The target is a DUF4276 family protein from Eubacteriales.

Target sequence: MTKKVILFLVEGPTDEDALAVIFTKLVNDHDIEFDVLHTDITADENMTVKYIEERIDKEIQKYLLKNLFIVADDILKVIQIIDTDGAFIPPSLVRQSENGKTEYFDTHIEAKNKDRLIRRNLSKRKIVYSLYNQETVAGFPYEIYYFSRNMEHVLHDRAEDLTDDEKENLAFDIADQYTDQPEKFLEYLYDDGFHVCGTYKDTWEFIMDGNHSLNRYCNVAVFFEQLGIGLEKTEG

Starting minibinder sequence: SAEQAFRSEFRHLAVRAALARLNGNARQHRETIEDLQELLSRYDDPAVKQRSLERYAKLFTDESLAQLRRFAQ

Co-folded model of the target and the binder:
Amino acid sequence: MTKKVILFLVEGPTDEDALAVIFTKLVNDHDIEFDVLHTDITADENMTVKYIEERIDKEIQKYLLKNLFIVADDILKVIQIIDTDGAFIPPSLVRQSENGKTEYFDTHIEAKNKDRLIRRNLSKRKIVYSLYNQETVAGFPYEIYYFSRNMEHVLHDRAEDLTDDEKENLAFDIADQYTDQPEKFLEYLYDDGFHVCGTYKDTWEFIMDGNHSLNRYCNVAVFFEQLGIGLEKTEG
Amino acid sequence: SAEQAFRSEFRHLAVRAALARLNGNARQHRETIEDLQELLSRYDDPAVKQRSLERYAKLFTDESLAQLRRFAQ
């Protein structure tokens, strides 16, 4: 059986640093590749689904050009992992900051520029809603998953703003802790404190509701479940 | 800072080398080890380089680690 490729698109290099080796050890029937999709879904209120799909396609084509013995049919699926960053909350939960800084809370966002953040959030909501309802993107099987509010919040319970150095150190800590025991990382993804139960679609409907995208939630375990890679669940 | 940039690039390349090895991609692994050797050659502080190799040693084979240590002086 020829191994197929699962291509992960993540928001930054610390995501790859934390996850790539662990995921590769957990998924041994397929090759795991990571790339950074630098196009922030929330960068611009004029961002469109078509633009993001074109960027995803460009990343896939870049991978194929770099790997001349791999053809499009060798890609089993493309997996995007995003941080929610509170983007799916109602606009009424975005407040104007009094100190000139954007700050994230469990209940609301205090934005440097309220109206701009609302527009960016609504744009991200629209794009992500379209993406999770698509079975293919750019002609490739596609799924999208989240860390909410972000990866550091889920994996380390650190909800505060972190410096780049702090994020890097936390990514190292995850990799160091789990590289030799990747099954324990999979077990951790099912932690009752943040794991969202249900089907792929159920987990997206959940995070899109209310203030859930500001709170500690993750649906990445569903990816492993759908591949048949998992630990026996003691209770369904 | 120059140290922060070095540490970030070192870690990223170390992860890429480990991924290439686990995927059985010998060409990518060799190229990434060569990139690590060049990164180590460019950076001047031996203590920082030694700490980086120690911190990420689990990501390398013994052979690769020995090769990289020659460039960390």

All structures and binding effects described here are computed predictions, not measurements.

The binder's L19, in helix 1, rests against target A20 and T24. What does the substitution L19->I do?

Result: Predicted binding is much stronger, and this mutant becomes the baseline. I19 keeps the contact with target A20, while binder H12 gains a hydrogen bond to target E16 and binder N23 loses those to target I32 and E33. Branching closer to the backbone may seat the helix differently, though the contacts do not clearly explain so large a gain.

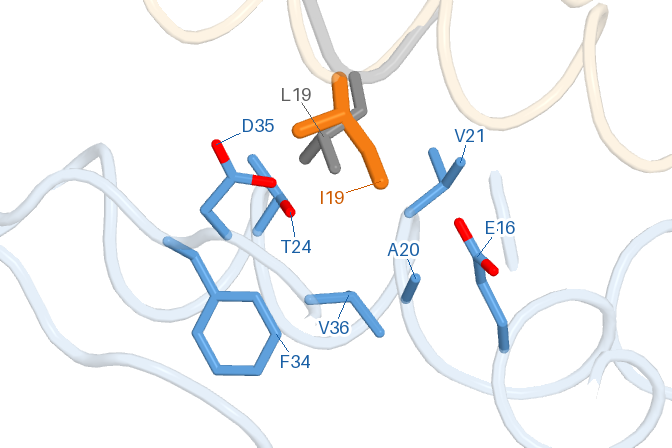
L19->I near target A20, T24 and D35, with the old side chain gray, the new one orange and target residues blue. Dashes in these pictures mark polar contacts in a single prediction; the text counts only contacts that most of the models share.

Binder V15, in helix 1, lightly brushes target E16, D17, A20 and V21. How does V15->K fare?

Result: Predicted affinity decreases sharply, and no reliable bound arrangement emerges. Despite the acids nearby, a long, charged lysine may fit poorly beside the target's nonpolar A20 and V21.

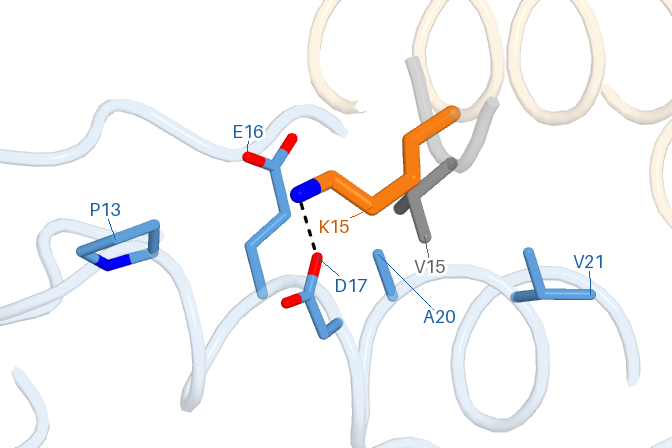
V15->K with target E16, D17, A20 and V21.

Further along helix 1, binder L22 lies against target T24 and K25. What follows from L22->V?

Result: The mutant is a far poorer predicted binder, with no dependable placement on the target. Valine is probably too short to cover the surface that leucine reaches.

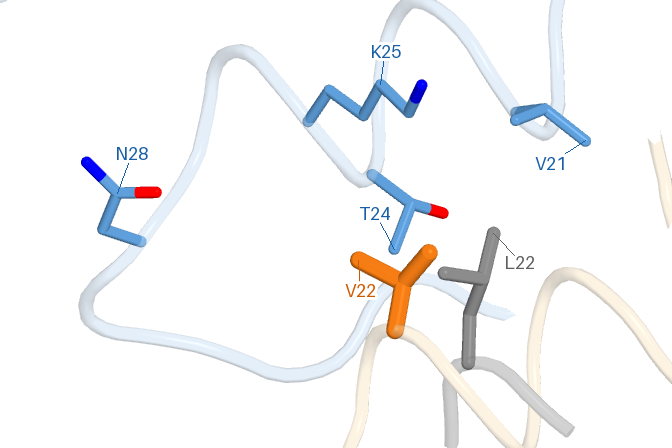
L22->V beside target V21, T24, K25 and N28.

In helix 1, binder Q4 grazes target D165, while L22 meets target T24 and K25. What happens with Q4->E and L22->M together?

Result: The modelled interaction gets much weaker. M22 keeps leucine's contacts and adds target V21, but E4 puts a negative charge against target D165. Repulsion is a plausible cause, although the two substitutions cannot be judged separately.

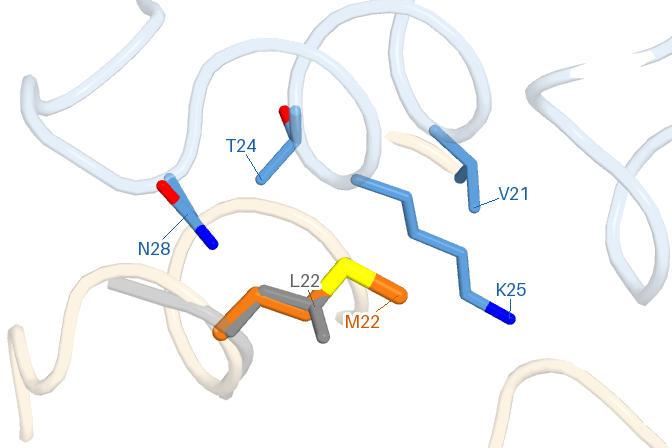
L22->M with target V21, T24, K25 and N28.

In helix 3, binder R55 hydrogen-bonds to target N169 and leans on target F172. What is the effect of R55->W?

Result: Predicted binding is far weaker. Tryptophan still touches F172 but loses the hydrogen bond. The binder also shifts, breaking the salt bridge from its R11 to target D17, which suggests that the bulky ring disturbs contacts well beyond its own.

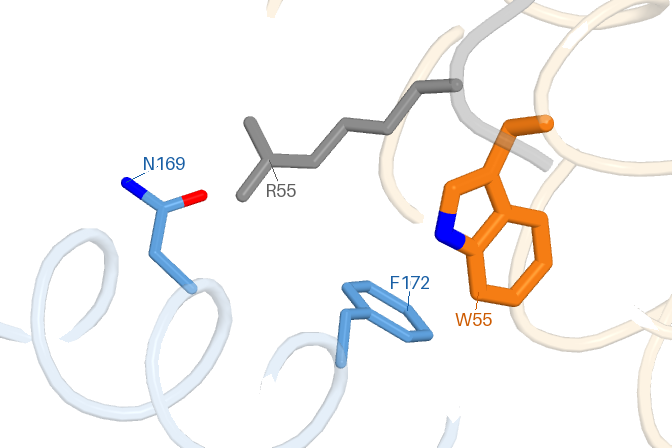
R55->W next to target N169 and F172.

Binder Q4 still makes only glancing contact with target D165. How does Q4->R compare with the baseline?

Result: Predicted affinity increases, and R4 joins I19 in the baseline. Arginine forms a salt bridge with D165, so its reach and positive charge probably suit this acidic patch.

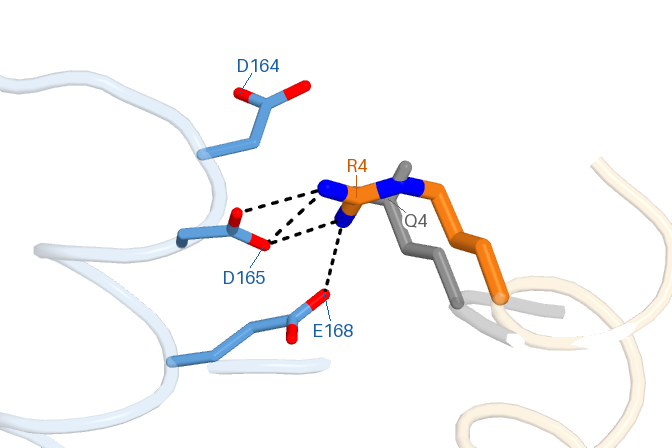
Q4->R with target D164, D165 and E168.

Binder S8, a turn further along helix 1, has no lasting contact with the target. What does S8->R change?

Result: Predicted binding is about the same, and the baseline keeps serine. R8 only skims target E168, suggesting that a positive charge gains little merely by being near an acid.

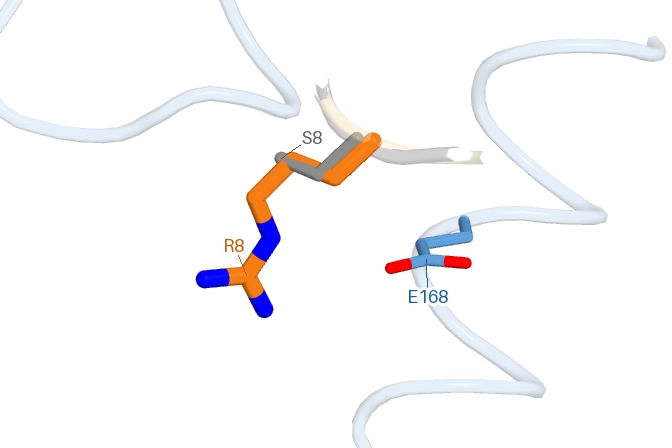
S8->R near target E168.

Binder R4 pairs with target D165, and binder R55 engages target N169 and F172. What comes of combining R4->E and R55->E?

Result: The pair is predicted to weaken binding greatly, leaving no trustworthy model of the complex. Reversing both charges probably repels the acidic target surface, but the share of each is unknown.

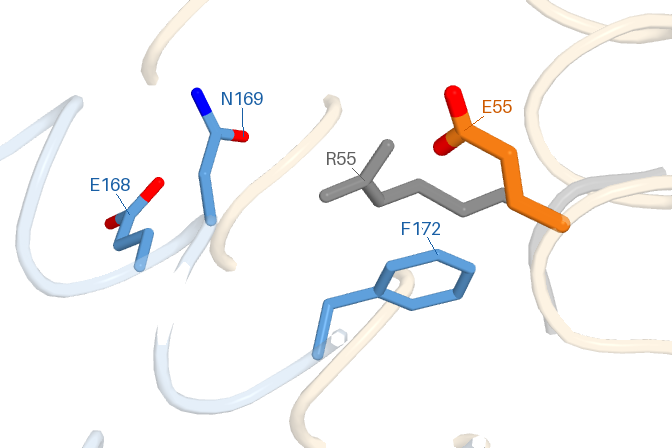
R55->E with target E168, N169 and F172.

In helix 2, binder Q28 just reaches target N67. Does Q28->K make a difference?

Result: The modelled interaction gets weaker. K28 touches N67 just as lightly, while binder H12 loses target E16 and H38, and binder R16 gains a salt bridge to E16. The local contact does not explain the decline, so the effect may be indirect.

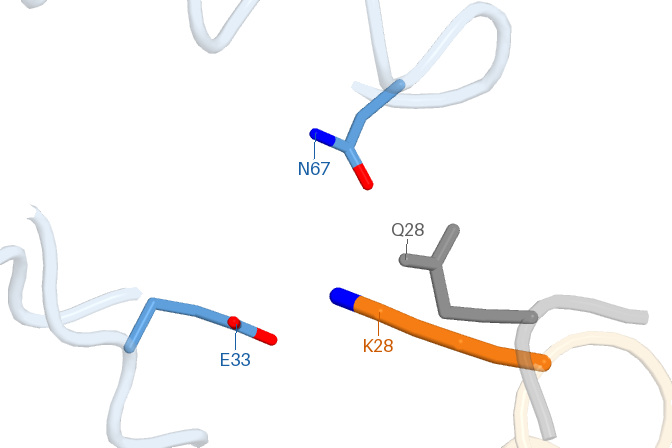
Q28->K beside target E33 and N67.

Binder R11, in helix 1, forms salt bridges with target D17 and E168, while binder R55 contacts target N169 and F172. How does a mutant with R11->S and R55->A behave?

Result: It is a much poorer predicted binder and sits differently on the target. S11 hydrogen-bonds to D17 and A55 still touches F172, but those salt bridges and the bond to N169 disappear. Either substitution could contribute.

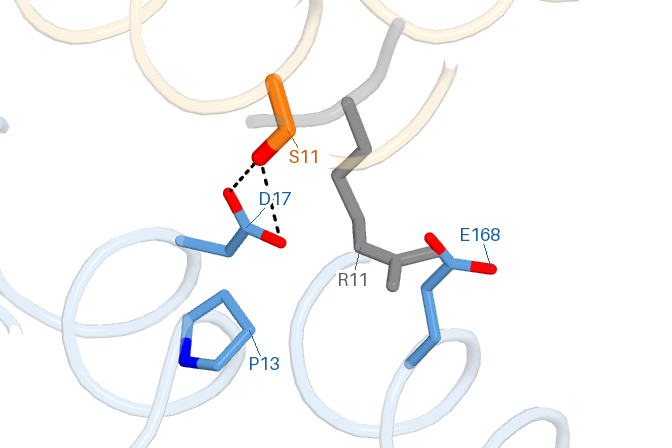
R11->S with target P13, D17 and E168.

Binder K58, in helix 3, makes salt bridges to target D176 and D180. What does K58->L bring?

Result: Predicted affinity decreases steeply. Leucine lies against target T179 and D180, but this uncharged contact apparently cannot replace lysine's pairing with the acids.

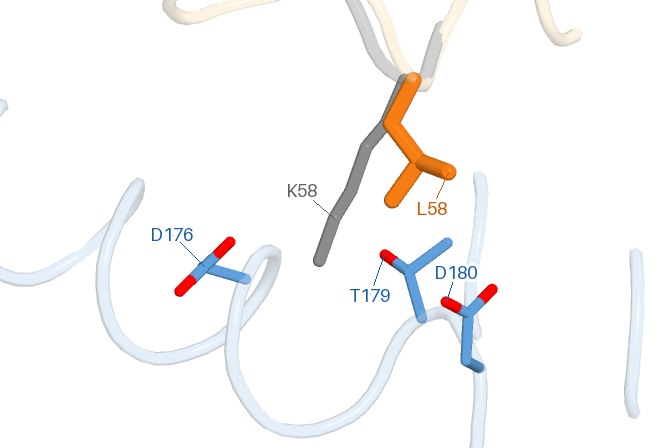
K58->L near target D176, T179 and D180.

Binder N23, in helix 1, touches target E33 and hydrogen-bonds to the target's N28 and F34 backbone. How does N23->K turn out?

Result: Predicted binding is much weaker, and the binder cannot be placed with confidence. Asparagine's compact amide both donates and accepts hydrogen bonds, a role that the longer, donor-only lysine probably cannot fill.

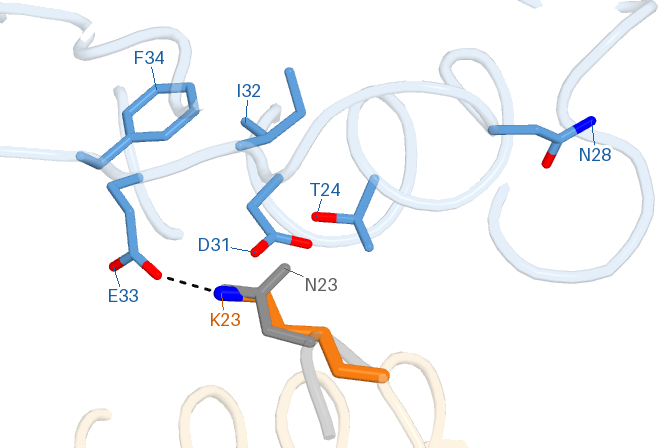
N23->K with target N28, D31, E33 and F34.

Binder A18, in helix 1, makes faint contact with target V21. What happens with A18->F?

Result: The modelled interaction gets far weaker, and no convincing complex forms. There may be too little room between the two proteins for an aromatic ring.

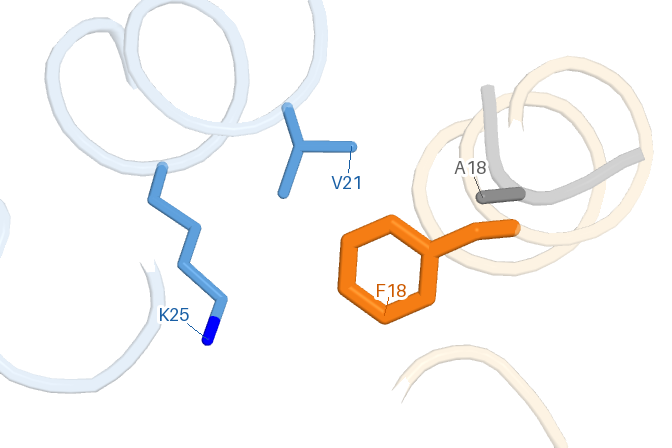
A18->F beside target V21 and K25.

With binder A18 grazing target V21 and binder R55 meeting target N169 and F172, what do A18->V and R55->M do together?

Result: Predicted affinity decreases greatly. V18 contacts V21 more fully, and M55 stays against F172 without bonding to N169. That missing bond echoes the tryptophan mutant, although a cost from valine cannot be excluded.

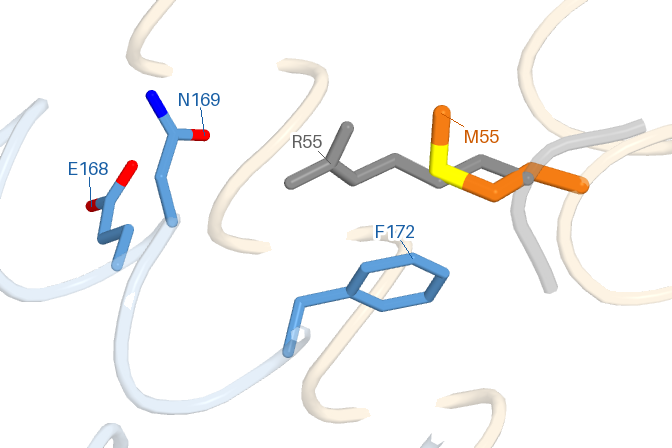
R55->M with target E168, N169 and F172.

Binder Y56, in helix 3, also sits against target F172. What is the effect of Y56->F, which removes its hydroxyl?

Result: This mutant is a far poorer predicted binder. The ring still meets F172, while binder N23 trades its backbone hydrogen bond with target F34 for bonds to target I32 and E33. The hydroxyl has no evident target partner, so the reason is unclear.

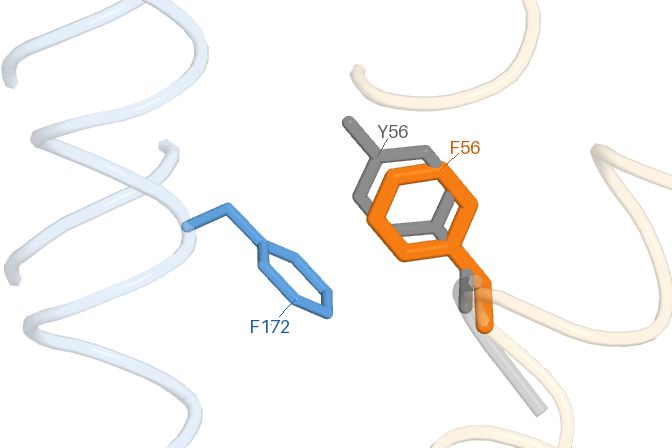
Y56->F next to target F172.

In helix 1, binder S8 lacks a steady partner, while binder H12 hydrogen-bonds to target E16 and touches target H38. How do S8->R and H12->Y fare together?

Result: Predicted binding is stronger, and both enter the baseline. R8 lies along target P13 and hydrogen-bonds to its backbone, Y12 keeps H38 but not the bond to E16, and binder R11 moves from target E168 toward D15. Since S8->R alone makes little difference, the gain may come from tyrosine or from the two acting together.

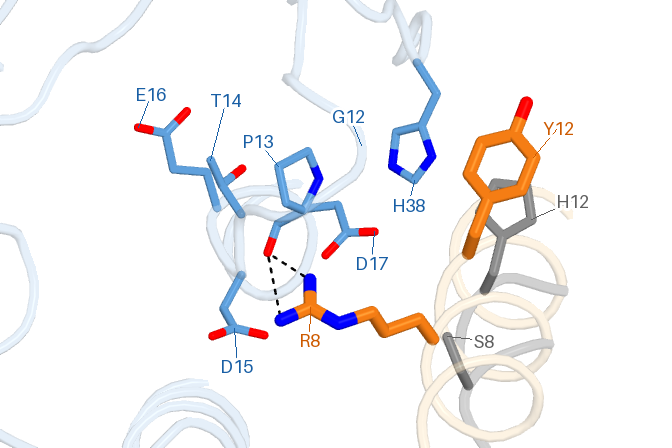
H12->Y and S8->R with target P13, D15, E16 and H38.

Binder R11 now forms salt bridges with target D15 and D17. What does R11->S do on its own?

Result: The substitution is predicted to weaken binding. Serine holds no steady target contact, and binder R8 loses its hydrogen bond to target P13. Arginine's charge and length probably help anchor this part of the helix.

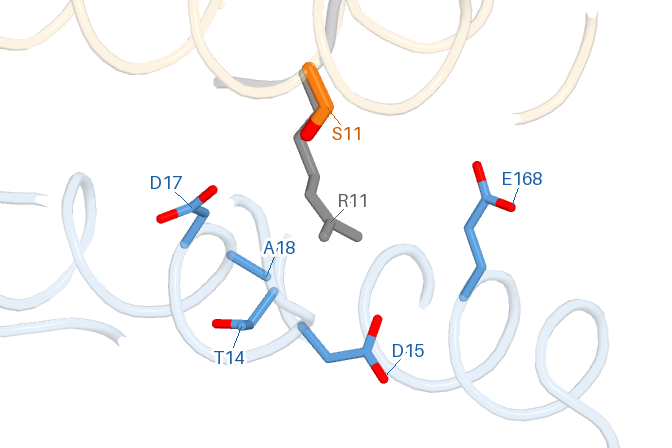
R11->S near target D15, D17 and E168.

Binder R55 still bonds to target N169 and rests on target F172. How does R55->A fare alone?

Result: Predicted binding is far weaker. Alanine retains contact with F172 but not the bond to N169, and binder N23 loses its bond to target N28. As with tryptophan, touching F172 seems insufficient without arginine's charged, hydrogen-bonding tip.

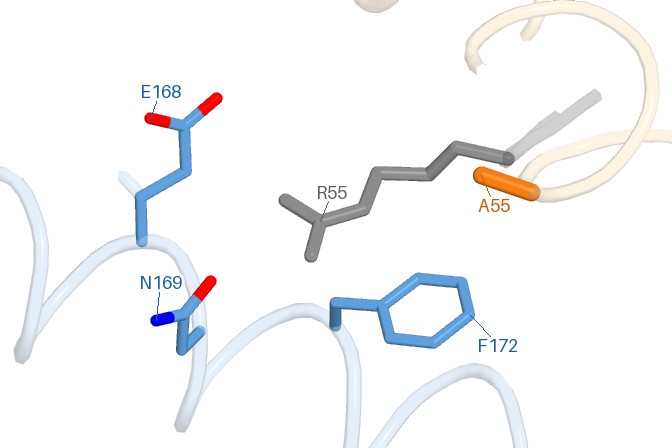
R55->A with target E168, N169 and F172.

The best design overall carries Q4->R, S8->R, H12->Y and L19->I, and is a much better predicted binder than the starting design.

Final sequence: SAERAFRREFRYLAVRAAIARLNGNARQHRETIEDLQELLSRYDDPAVKQRSLERYAKLFTDESLAQLRRFAQ

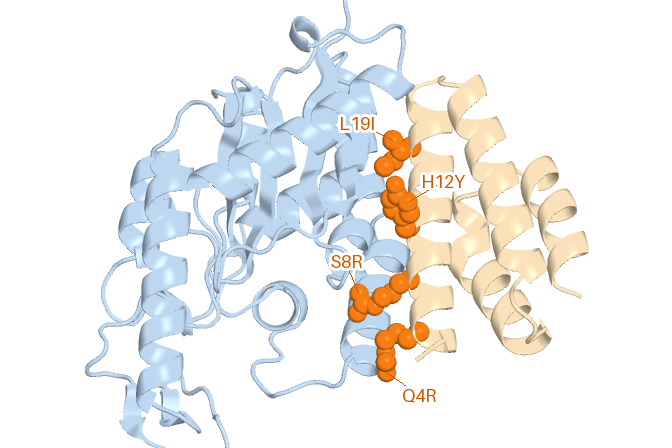
The final complex, with the target pale blue, the binder pale orange and side chains that differ from the start as orange spheres.

The predictions favor positive side chains placed to pair with the target's acids: binder R4 with D165, R7 with D165 and E168, R11 with D15 and D17, and K58 with D176 and D180. They also favor specific hydrogen bonds, from binder R55 to target N169 and from binder N23 to the target's N28 and F34 backbone. Tyrosine is preferred to phenylalanine at binder position 56, beside target F172, and binder R8 and Y12 are favored as a pair, against target P13 and H38.

Around target A20, V21, T24 and K25, the predictions favor closely fitted nonpolar side chains: the binder's V15, A18, I19 and L22. They argue against acids facing the target's acidic patches, lysine at binder positions 15, 23 or 28, a large ring at 18, a shorter side chain at 22, and giving up R11, R55 or K58.